Redesigning an antibody Fv against adenine phosphoribosyltransferase

Our target was adenine phosphoribosyltransferase from a marine sediment metagenome: MLLKGEKVLLFDDLLATGGTAKAAVNLIEKAGGIVKGIAFVIELTGSLNGRKKLKDYKVISLLEIPVEE

Here is the starting Fv, with its heavy chain (HC) and light chain (LC) each numbered sequentially: VH: QVQLQQSGAELVKPGASVKISCKASGYTFTYPVSNWVKQRPGKGLEWIGQILHYYDITNYNGKFKGKATLTADKSSSTAYMQFSSLTSEDSAVYFCARLVLIGLELSEYWGQGTTLTVSS VL: DIQMTQTTSSLSASLGDRVSISCRASQDVDHYFNWYQQKPDGTVKLLIHYADDLLSGVPSRFSGSGFGTDYSLTITNLEQEDIATYFCQQYYRYPYTFGAGTKLEIK

Modelled complex:
Amino acid sequence: MLLKGEKVLLFDDLLATGGTAKAAVNLIEKAGGIVKGIAFVIELTGSLNGRKKLKDYKVISLLEIPVEE
Amino acid sequence: QVQLQQSGAELVKPGASVKISCKASGYTFTYPVSNWVKQRPGKGLEWIGQILHYYDITNYNGKFKGKATLTADKSSSTAYMQFSSLTSEDSAVYFCARLVLIGLELSEYWGQGTTLTVSS
Amino acid sequence: DIQMTQTTSSLSASLGDRVSISCRASQDVDHYFNWYQQKPDGTVKLLIHYADDLLSGVPSRFSGSGFGTDYSLTITNLEQEDIATYFCQQYYRYPYTFGAGTKLEIK
């Protein structure tokens, strides 16, 4: 149960387009939570820019892998 | 207190192979990423490659493909870099660096460096 | 390969000064950019990741800025412990590359 105003850290294995992470953030905020940051093990970059979908949040990635079209 | 301890200095002849180790102590990391860096005296830093321990993902600078091999032992928190066919151009200080995430705090720890001298 | 150019190889300043160290990438690195400090004893430390995010334990007198190809490290209120060589690094594309470094000395 998420209490209103509760601070949440979101962790996932992969950032590609950012759709999954954005959906998770939206659900947390709808429940009254405050997303303090989002962390990923792997971020796909280059032809993908999922970080833009999450521009309003602190995003941290351990490994950035550039991908080609 | 987190520390990366690298294996000691190596003095070897051309054509030899060496294996440099880099062990973490004081903390166990879930998703360690190790990067290896070369520094010759009075020179800048040159990236050799990286290994994401959990997934065994390796990426190399093309200059070091076939020269360096990166491995990791997840159970001992130790990363290894093996060099082959050494020449005098390989004489340098070699660093391991470990990027970790604890909560949302990103930290990067560096080993003390390992001096490799390739001399006839 | 993306070249990282630090045009200033050495910089001399006084205690309490404000200095800026510049770094230019040969192509857009989209904020995937770090600053490193190497002390005279050889010790290396990541100061700033993702262009402007200060790592924990790094004094707030350090800051990073920039976008695209042009990035800067600013140090205010210089202290004796800031004597070091500062390297920029991009991690946008393989191979990751470093600038040649800027050596900071305190007069």

Nothing here was measured; every structure and outcome is a computed prediction.

The first round changed HC leucine 104 to phenylalanine in CDR-H3, where the leucine had rested against target Leu9, Gly37 and Ile60. As a result, predicted affinity increased. The ring left target Ile60 but added Leu10, Ile38 and Ala39, probably covering these nonpolar strands more fully. This became the baseline, the best design so far, on which we built next.

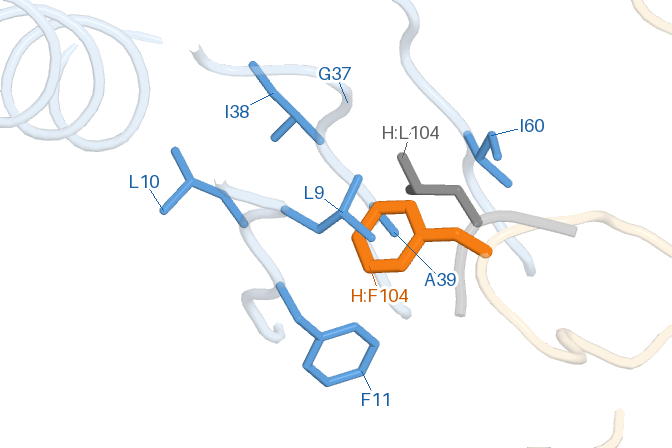
HC leucine 104 (gray) to phenylalanine (orange) is shown with target residues (blue) including Leu9, Ala39 and Ile60. Only one of the repeated predictions is pictured each time, with dashes for its possible hydrogen bonds; the text counts only contacts that most of the models share.

Next came HC proline 32 to alanine in CDR-H1, where the proline had no lasting contact. The variant was a better predicted binder than the baseline, and we kept it. Alanine only grazed target Leu62, while HC Phe104 gained target Phe11 and some packing on target Leu63 was lost. Removing proline may have let the loops settle differently.

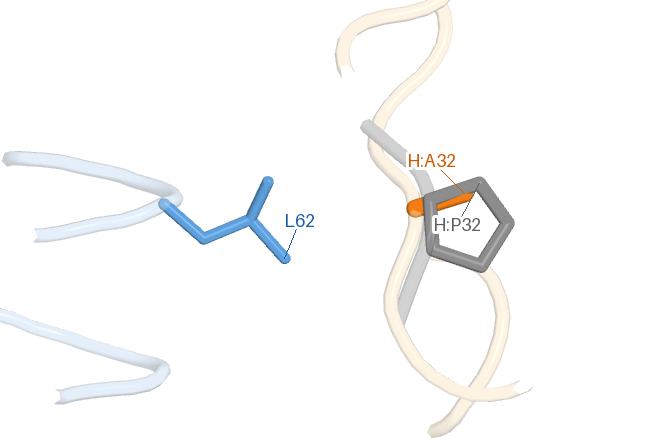
HC proline 32 to alanine is shown with target Leu62.

Round three paired HC isoleucine 57 to tryptophan in CDR-H2 with LC tyrosine 91 to lysine in CDR-L3. The isoleucine had brushed target Ile42, and the tyrosine had lain against target Glu64. The pair seemed unfavorable to modelled binding and was dropped. Tryptophan reached target Ile65 and lysine formed a salt bridge with Glu64, but LC Tyr32 lost its hydrogen bond to target Arg51. Perhaps the new contacts could not repay that loss.

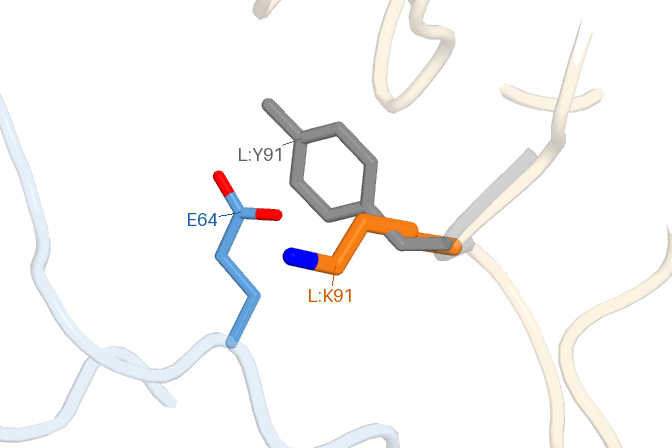
LC tyrosine 91 to lysine is shown with target Glu64.

Then came HC alanine 32 to aspartate, at the edge of target Leu62. For predicted binding this was harmful, so alanine stayed. Aspartate also just grazed Leu62, and its charge was probably unwelcome beside that greasy side chain.

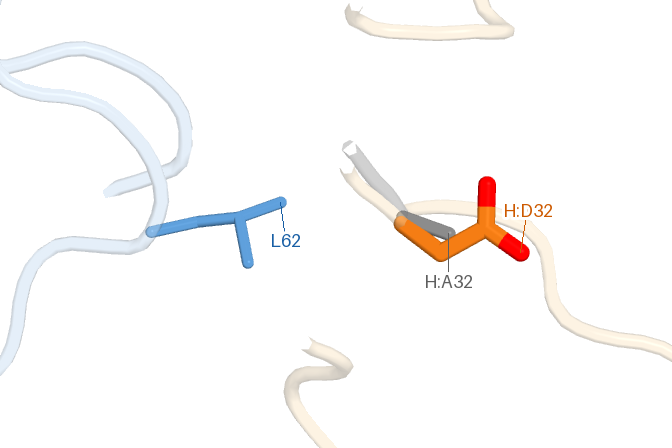
HC alanine 32 to aspartate is shown with target Leu62.

Round five took HC tyrosine 54 to glycine, removing a CDR-H2 ring with no regular target partner. Carrying it, the binder formed a modelled interaction that matched the baseline's, and the baseline stood. Glycine found no partner either, suggesting the ring was dispensable.

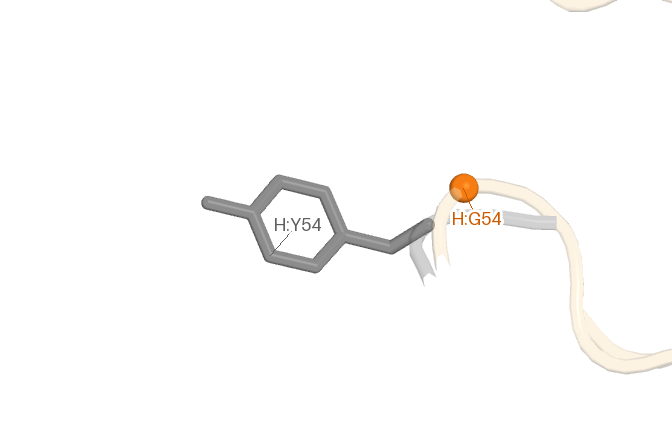
HC tyrosine 54 to glycine is shown, with no target residue near enough to draw.

Back in CDR-H3, we tried HC phenylalanine 104 to tryptophan with HC leucine 106 to isoleucine. The phenylalanine had covered target Leu9 through Phe11 and Gly37 through Ala39, and the leucine target Ile60 and Leu62. Against the baseline, the variant ranked lower for predicted binding and was set aside. Isoleucine kept both partners, but tryptophan lost Phe11 and Gly37. The bigger ring may have fitted poorly, though either substitution could be responsible.

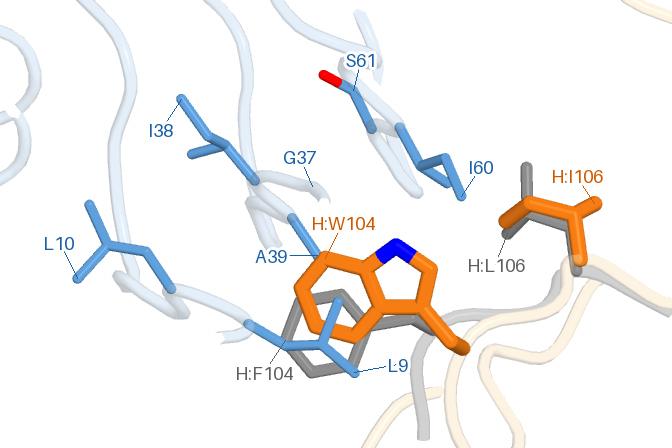
HC phenylalanine 104 to tryptophan and leucine 106 to isoleucine are shown with target residues including Leu9, Ala39 and Ile60.

Round seven changed HC tyrosine 55 to glutamine in CDR-H2. The tyrosine had hydrogen-bonded to target Asp13 and leaned on Val41. Predicted affinity held, and the baseline stayed. Glutamine merely brushed target Ile42, so the old contacts apparently contributed little.

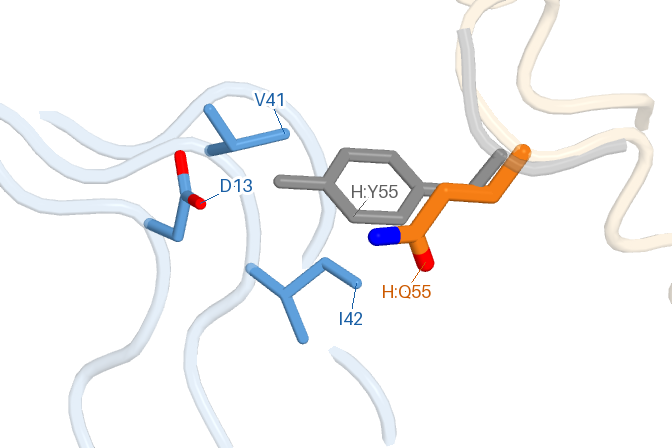
HC tyrosine 55 to glutamine is shown with target Asp13, Val41 and Ile42.

In CDR-L1 we tried LC tyrosine 32 to proline. This tyrosine had hydrogen-bonded to target Glu43 and Arg51 and packed against Glu43, Thr45 and Glu64. The variant was predicted to be about as good a binder as the baseline, which we retained. Proline only skimmed Glu64, but LC Tyr50 picked up a hydrogen bond to target Arg51, possibly compensating.

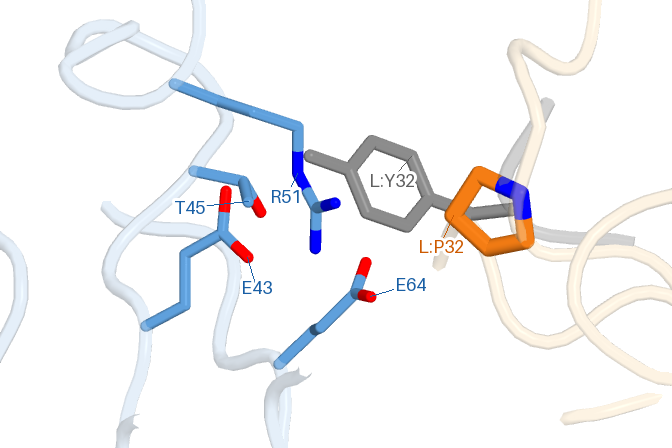
LC tyrosine 32 to proline is shown with target Glu43, Thr45, Arg51 and Glu64.

Round nine combined HC tyrosine 31 to alanine with HC phenylalanine 104 to tyrosine. The CDR-H1 tyrosine had touched target Phe11 and Val41, and the phenylalanine its two nonpolar strands. In the prediction, the pair appeared unfavorable to binding, and we discarded it. Alanine just grazed target Leu62, and HC Tyr104 kept only target Leu9. Losing one ring and adding a hydroxyl to the other could each have cost hydrophobic packing.

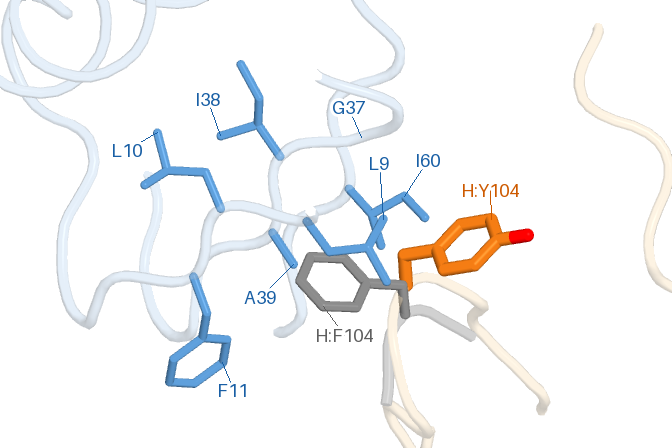
HC phenylalanine 104 to tyrosine is shown with target residues including Leu9, Phe11 and Ala39.

Next was HC leucine 106 to lysine, where leucine had sat on target Ile60 and Leu62. For computed binding this was harmful, so leucine remained. Lysine kept Ile60, hydrogen-bonded to the target Ser61 backbone and formed a salt bridge with Glu64. But it left Leu62, and LC Tyr32 lost its bond to target Arg51. The polar contacts probably did not cover the cost of putting a charge on a hydrophobic surface.

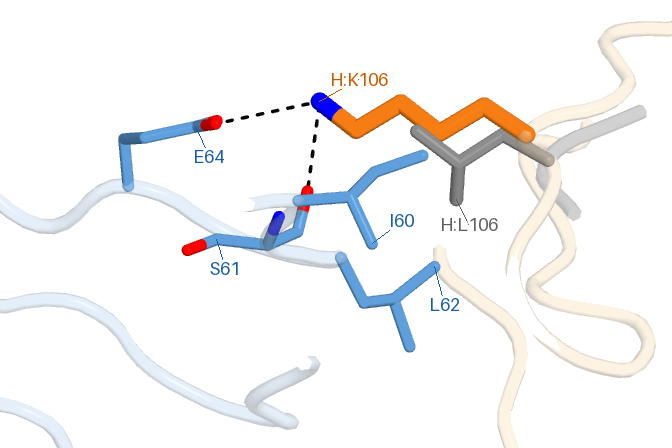
HC leucine 106 to lysine is shown with target Ile60, Ser61, Leu62 and Glu64.

Round eleven joined HC leucine 99 to aspartate, in CDR-H3, with LC tyrosine 91 to isoleucine. The old residues had met target Leu62 and Glu64, respectively. With both substitutions, the modelled interaction was weaker than the baseline's, and neither was kept. Isoleucine still met Glu64, but aspartate hardly reached Leu62, and hydrogen bonds to target Asp13 and Arg51 disappeared. Charge beside Leu62 was a plausible cause, though not an isolated one.

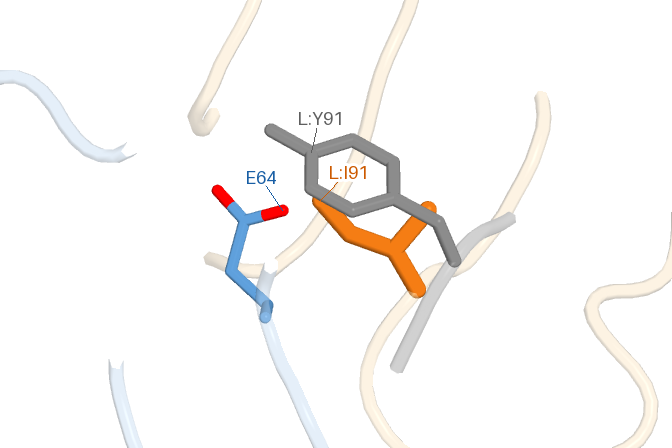
LC tyrosine 91 to isoleucine is shown with target Glu64.

We then took HC tyrosine 55 to glutamate, again replacing the partner of target Asp13 and Val41. The variant ranked about level with the baseline for predicted binding and was not adopted. Glutamate made no persistent contact, another hint that this position carried little weight.

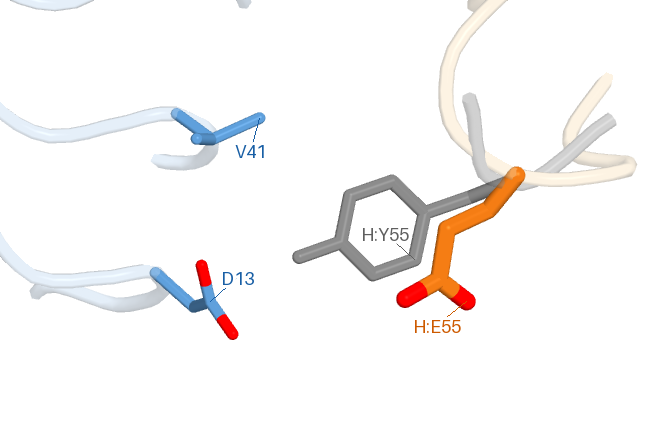
HC tyrosine 55 to glutamate is shown with target Asp13 and Val41.

Round thirteen combined HC tyrosine 54 to glycine with LC tyrosine 96 to histidine in CDR-L3. The first tyrosine had no steady partner, and the second had hydrogen-bonded to the target Glu64 backbone. As a result of the pair, predicted affinity increased, and both entered the baseline. Neither new residue held a contact, but LC Tyr94 took over the backbone bond and LC Asp53 formed a salt bridge with target Lys58. Since the glycine alone had been neutral, the histidine or the combination probably helped by repositioning neighbors.

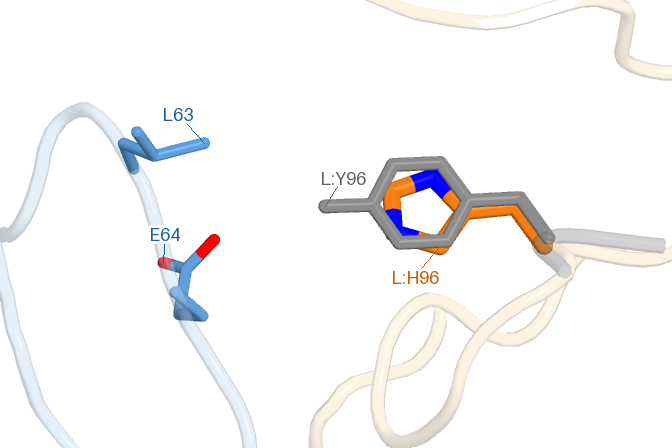
LC tyrosine 96 to histidine is shown with target Leu63 and Glu64.

Next came HC tyrosine 31 to leucine, replacing the ring on target Phe11 and Val41. The variant was about as good a predicted binder as the baseline, which stayed in place. Leucine kept Phe11, and that hydrophobic contact may have sufficed.

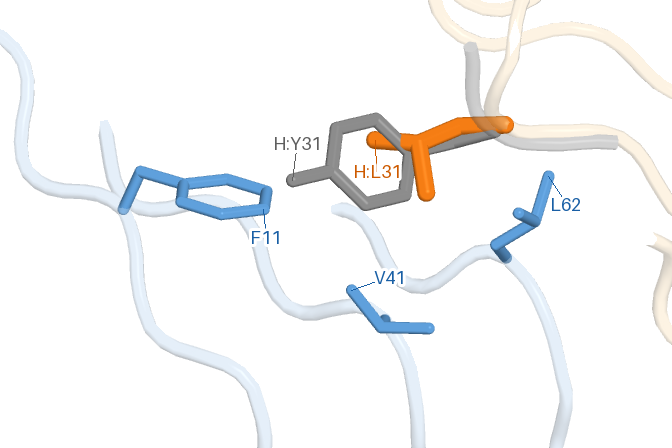
HC tyrosine 31 to leucine is shown with target Phe11, Val41 and Leu62.

Round fifteen brought HC alanine 32 to isoleucine, beside target Leu62, and LC tyrosine 91 to alanine, removing the ring on target Glu64. Together they seemed unfavorable to computed binding and were dropped. Each barely reached its partner, and hydrogen bonds to target Arg51 and the Glu64 backbone vanished. The missing ring may have braced the light-chain loops, though the bulkier isoleucine could also have mattered.

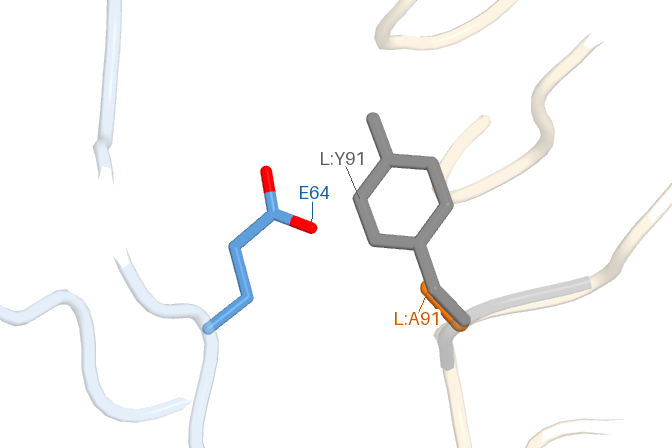
LC tyrosine 91 to alanine is shown with target Glu64.

We then tried HC leucine 99 to asparagine with LC tyrosine 91 to asparagine, replacing side chains that lay on target Leu62 and Glu64. For predicted binding the pair was harmful, and the baseline stood. LC Asn91 hydrogen-bonded to Glu64, while HC Asn99 scarcely met Leu62. One polar bond was probably a poor trade for the lost packing.

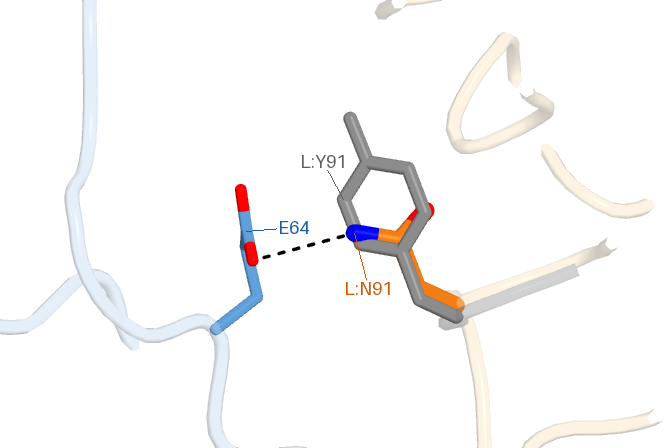
LC tyrosine 91 to asparagine is shown with target Glu64.

Round seventeen paired HC phenylalanine 104 to leucine with LC histidine 96 to proline. The phenylalanine had covered target Leu9 through Phe11, Ile38 and Ala39, while the histidine had no lasting contact. Carrying both, the binder formed a far weaker predicted interaction than the baseline, and we rejected it. It could not be placed reliably on the target, so contacts offered no explanation. Proline may have distorted CDR-L3, compounding the loss of the ring.

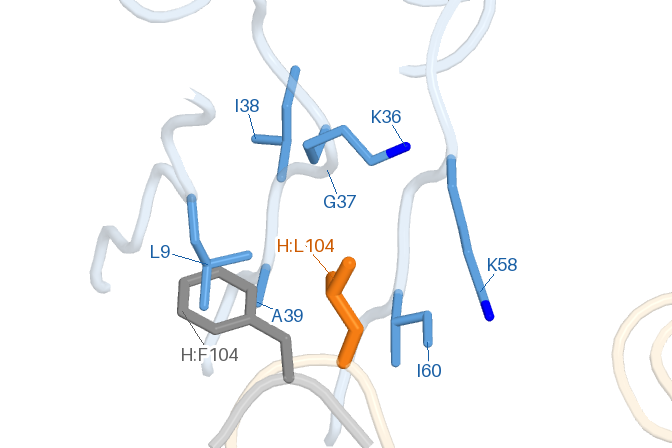
HC phenylalanine 104 to leucine is shown with target residues including Leu9, Gly37 and Ile60.

Round eighteen combined HC leucine 52 to proline, in CDR-H2, with LC tyrosine 94 to histidine. The leucine had touched target Val41, Ile42 and Leu63, and the tyrosine target Pro66 and the Glu64 backbone. Against the baseline, the variant ranked about equally for predicted binding and was not adopted. The two positions kept only Leu63 and Pro66, and the contacts did not explain why the losses cost so little.

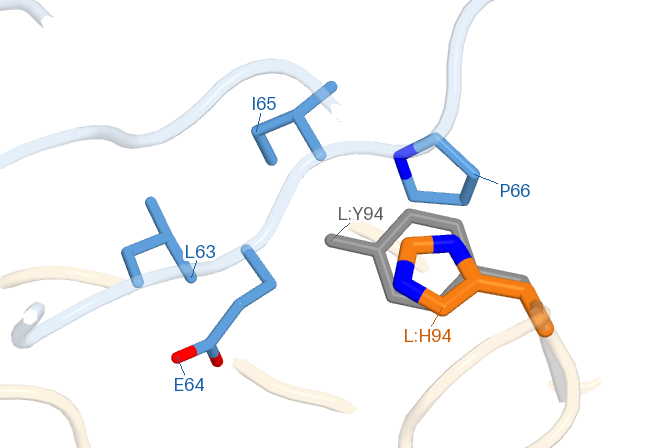
LC tyrosine 94 to histidine is shown with target Leu63 through Pro66.

The best design was therefore that of round thirteen, predicted to bind far better than the start. It carried HC proline 32 to alanine, HC tyrosine 54 to glycine, HC leucine 104 to phenylalanine and LC tyrosine 96 to histidine: VH: QVQLQQSGAELVKPGASVKISCKASGYTFTYAVSNWVKQRPGKGLEWIGQILHGYDITNYNGKFKGKATLTADKSSSTAYMQFSSLTSEDSAVYFCARLVLIGFELSEYWGQGTTLTVSS VL: DIQMTQTTSSLSASLGDRVSISCRASQDVDHYFNWYQQKPDGTVKLLIHYADDLLSGVPSRFSGSGFGTDYSLTITNLEQEDIATYFCQQYYRYPHTFGAGTKLEIK

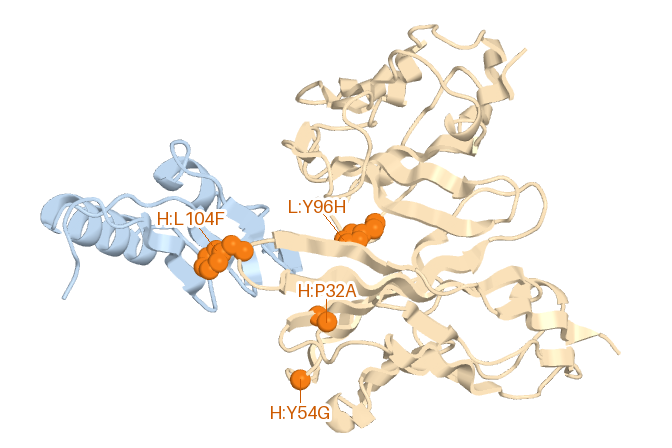
The final complex is shown with the target pale blue, the binder pale orange and the changed side chains as orange spheres.

So what did this target want? The predictions favored hydrophobic cover for its strands: phenylalanine at HC 104 over target Leu9, Phe11 and Ala39, leucine at HC 106 over target Ile60 and Leu62, and tyrosine or leucine at HC 31 against target Phe11. They preferred a small, uncharged alanine at HC 32, and histidine at LC 96 alongside HC Gly54. They also favored keeping HC Leu99 on target Leu62 and LC Tyr91 on target Glu64, though only paired substitutions tested these. HC 55 and LC 32 tolerated change despite their hydrogen bonds.

The predictions argued against charges beside target Leu62, even when a salt bridge came with them. Less certainly, since each came in a pair, they disfavored tryptophan or tyrosine at HC 104 and proline at LC 96.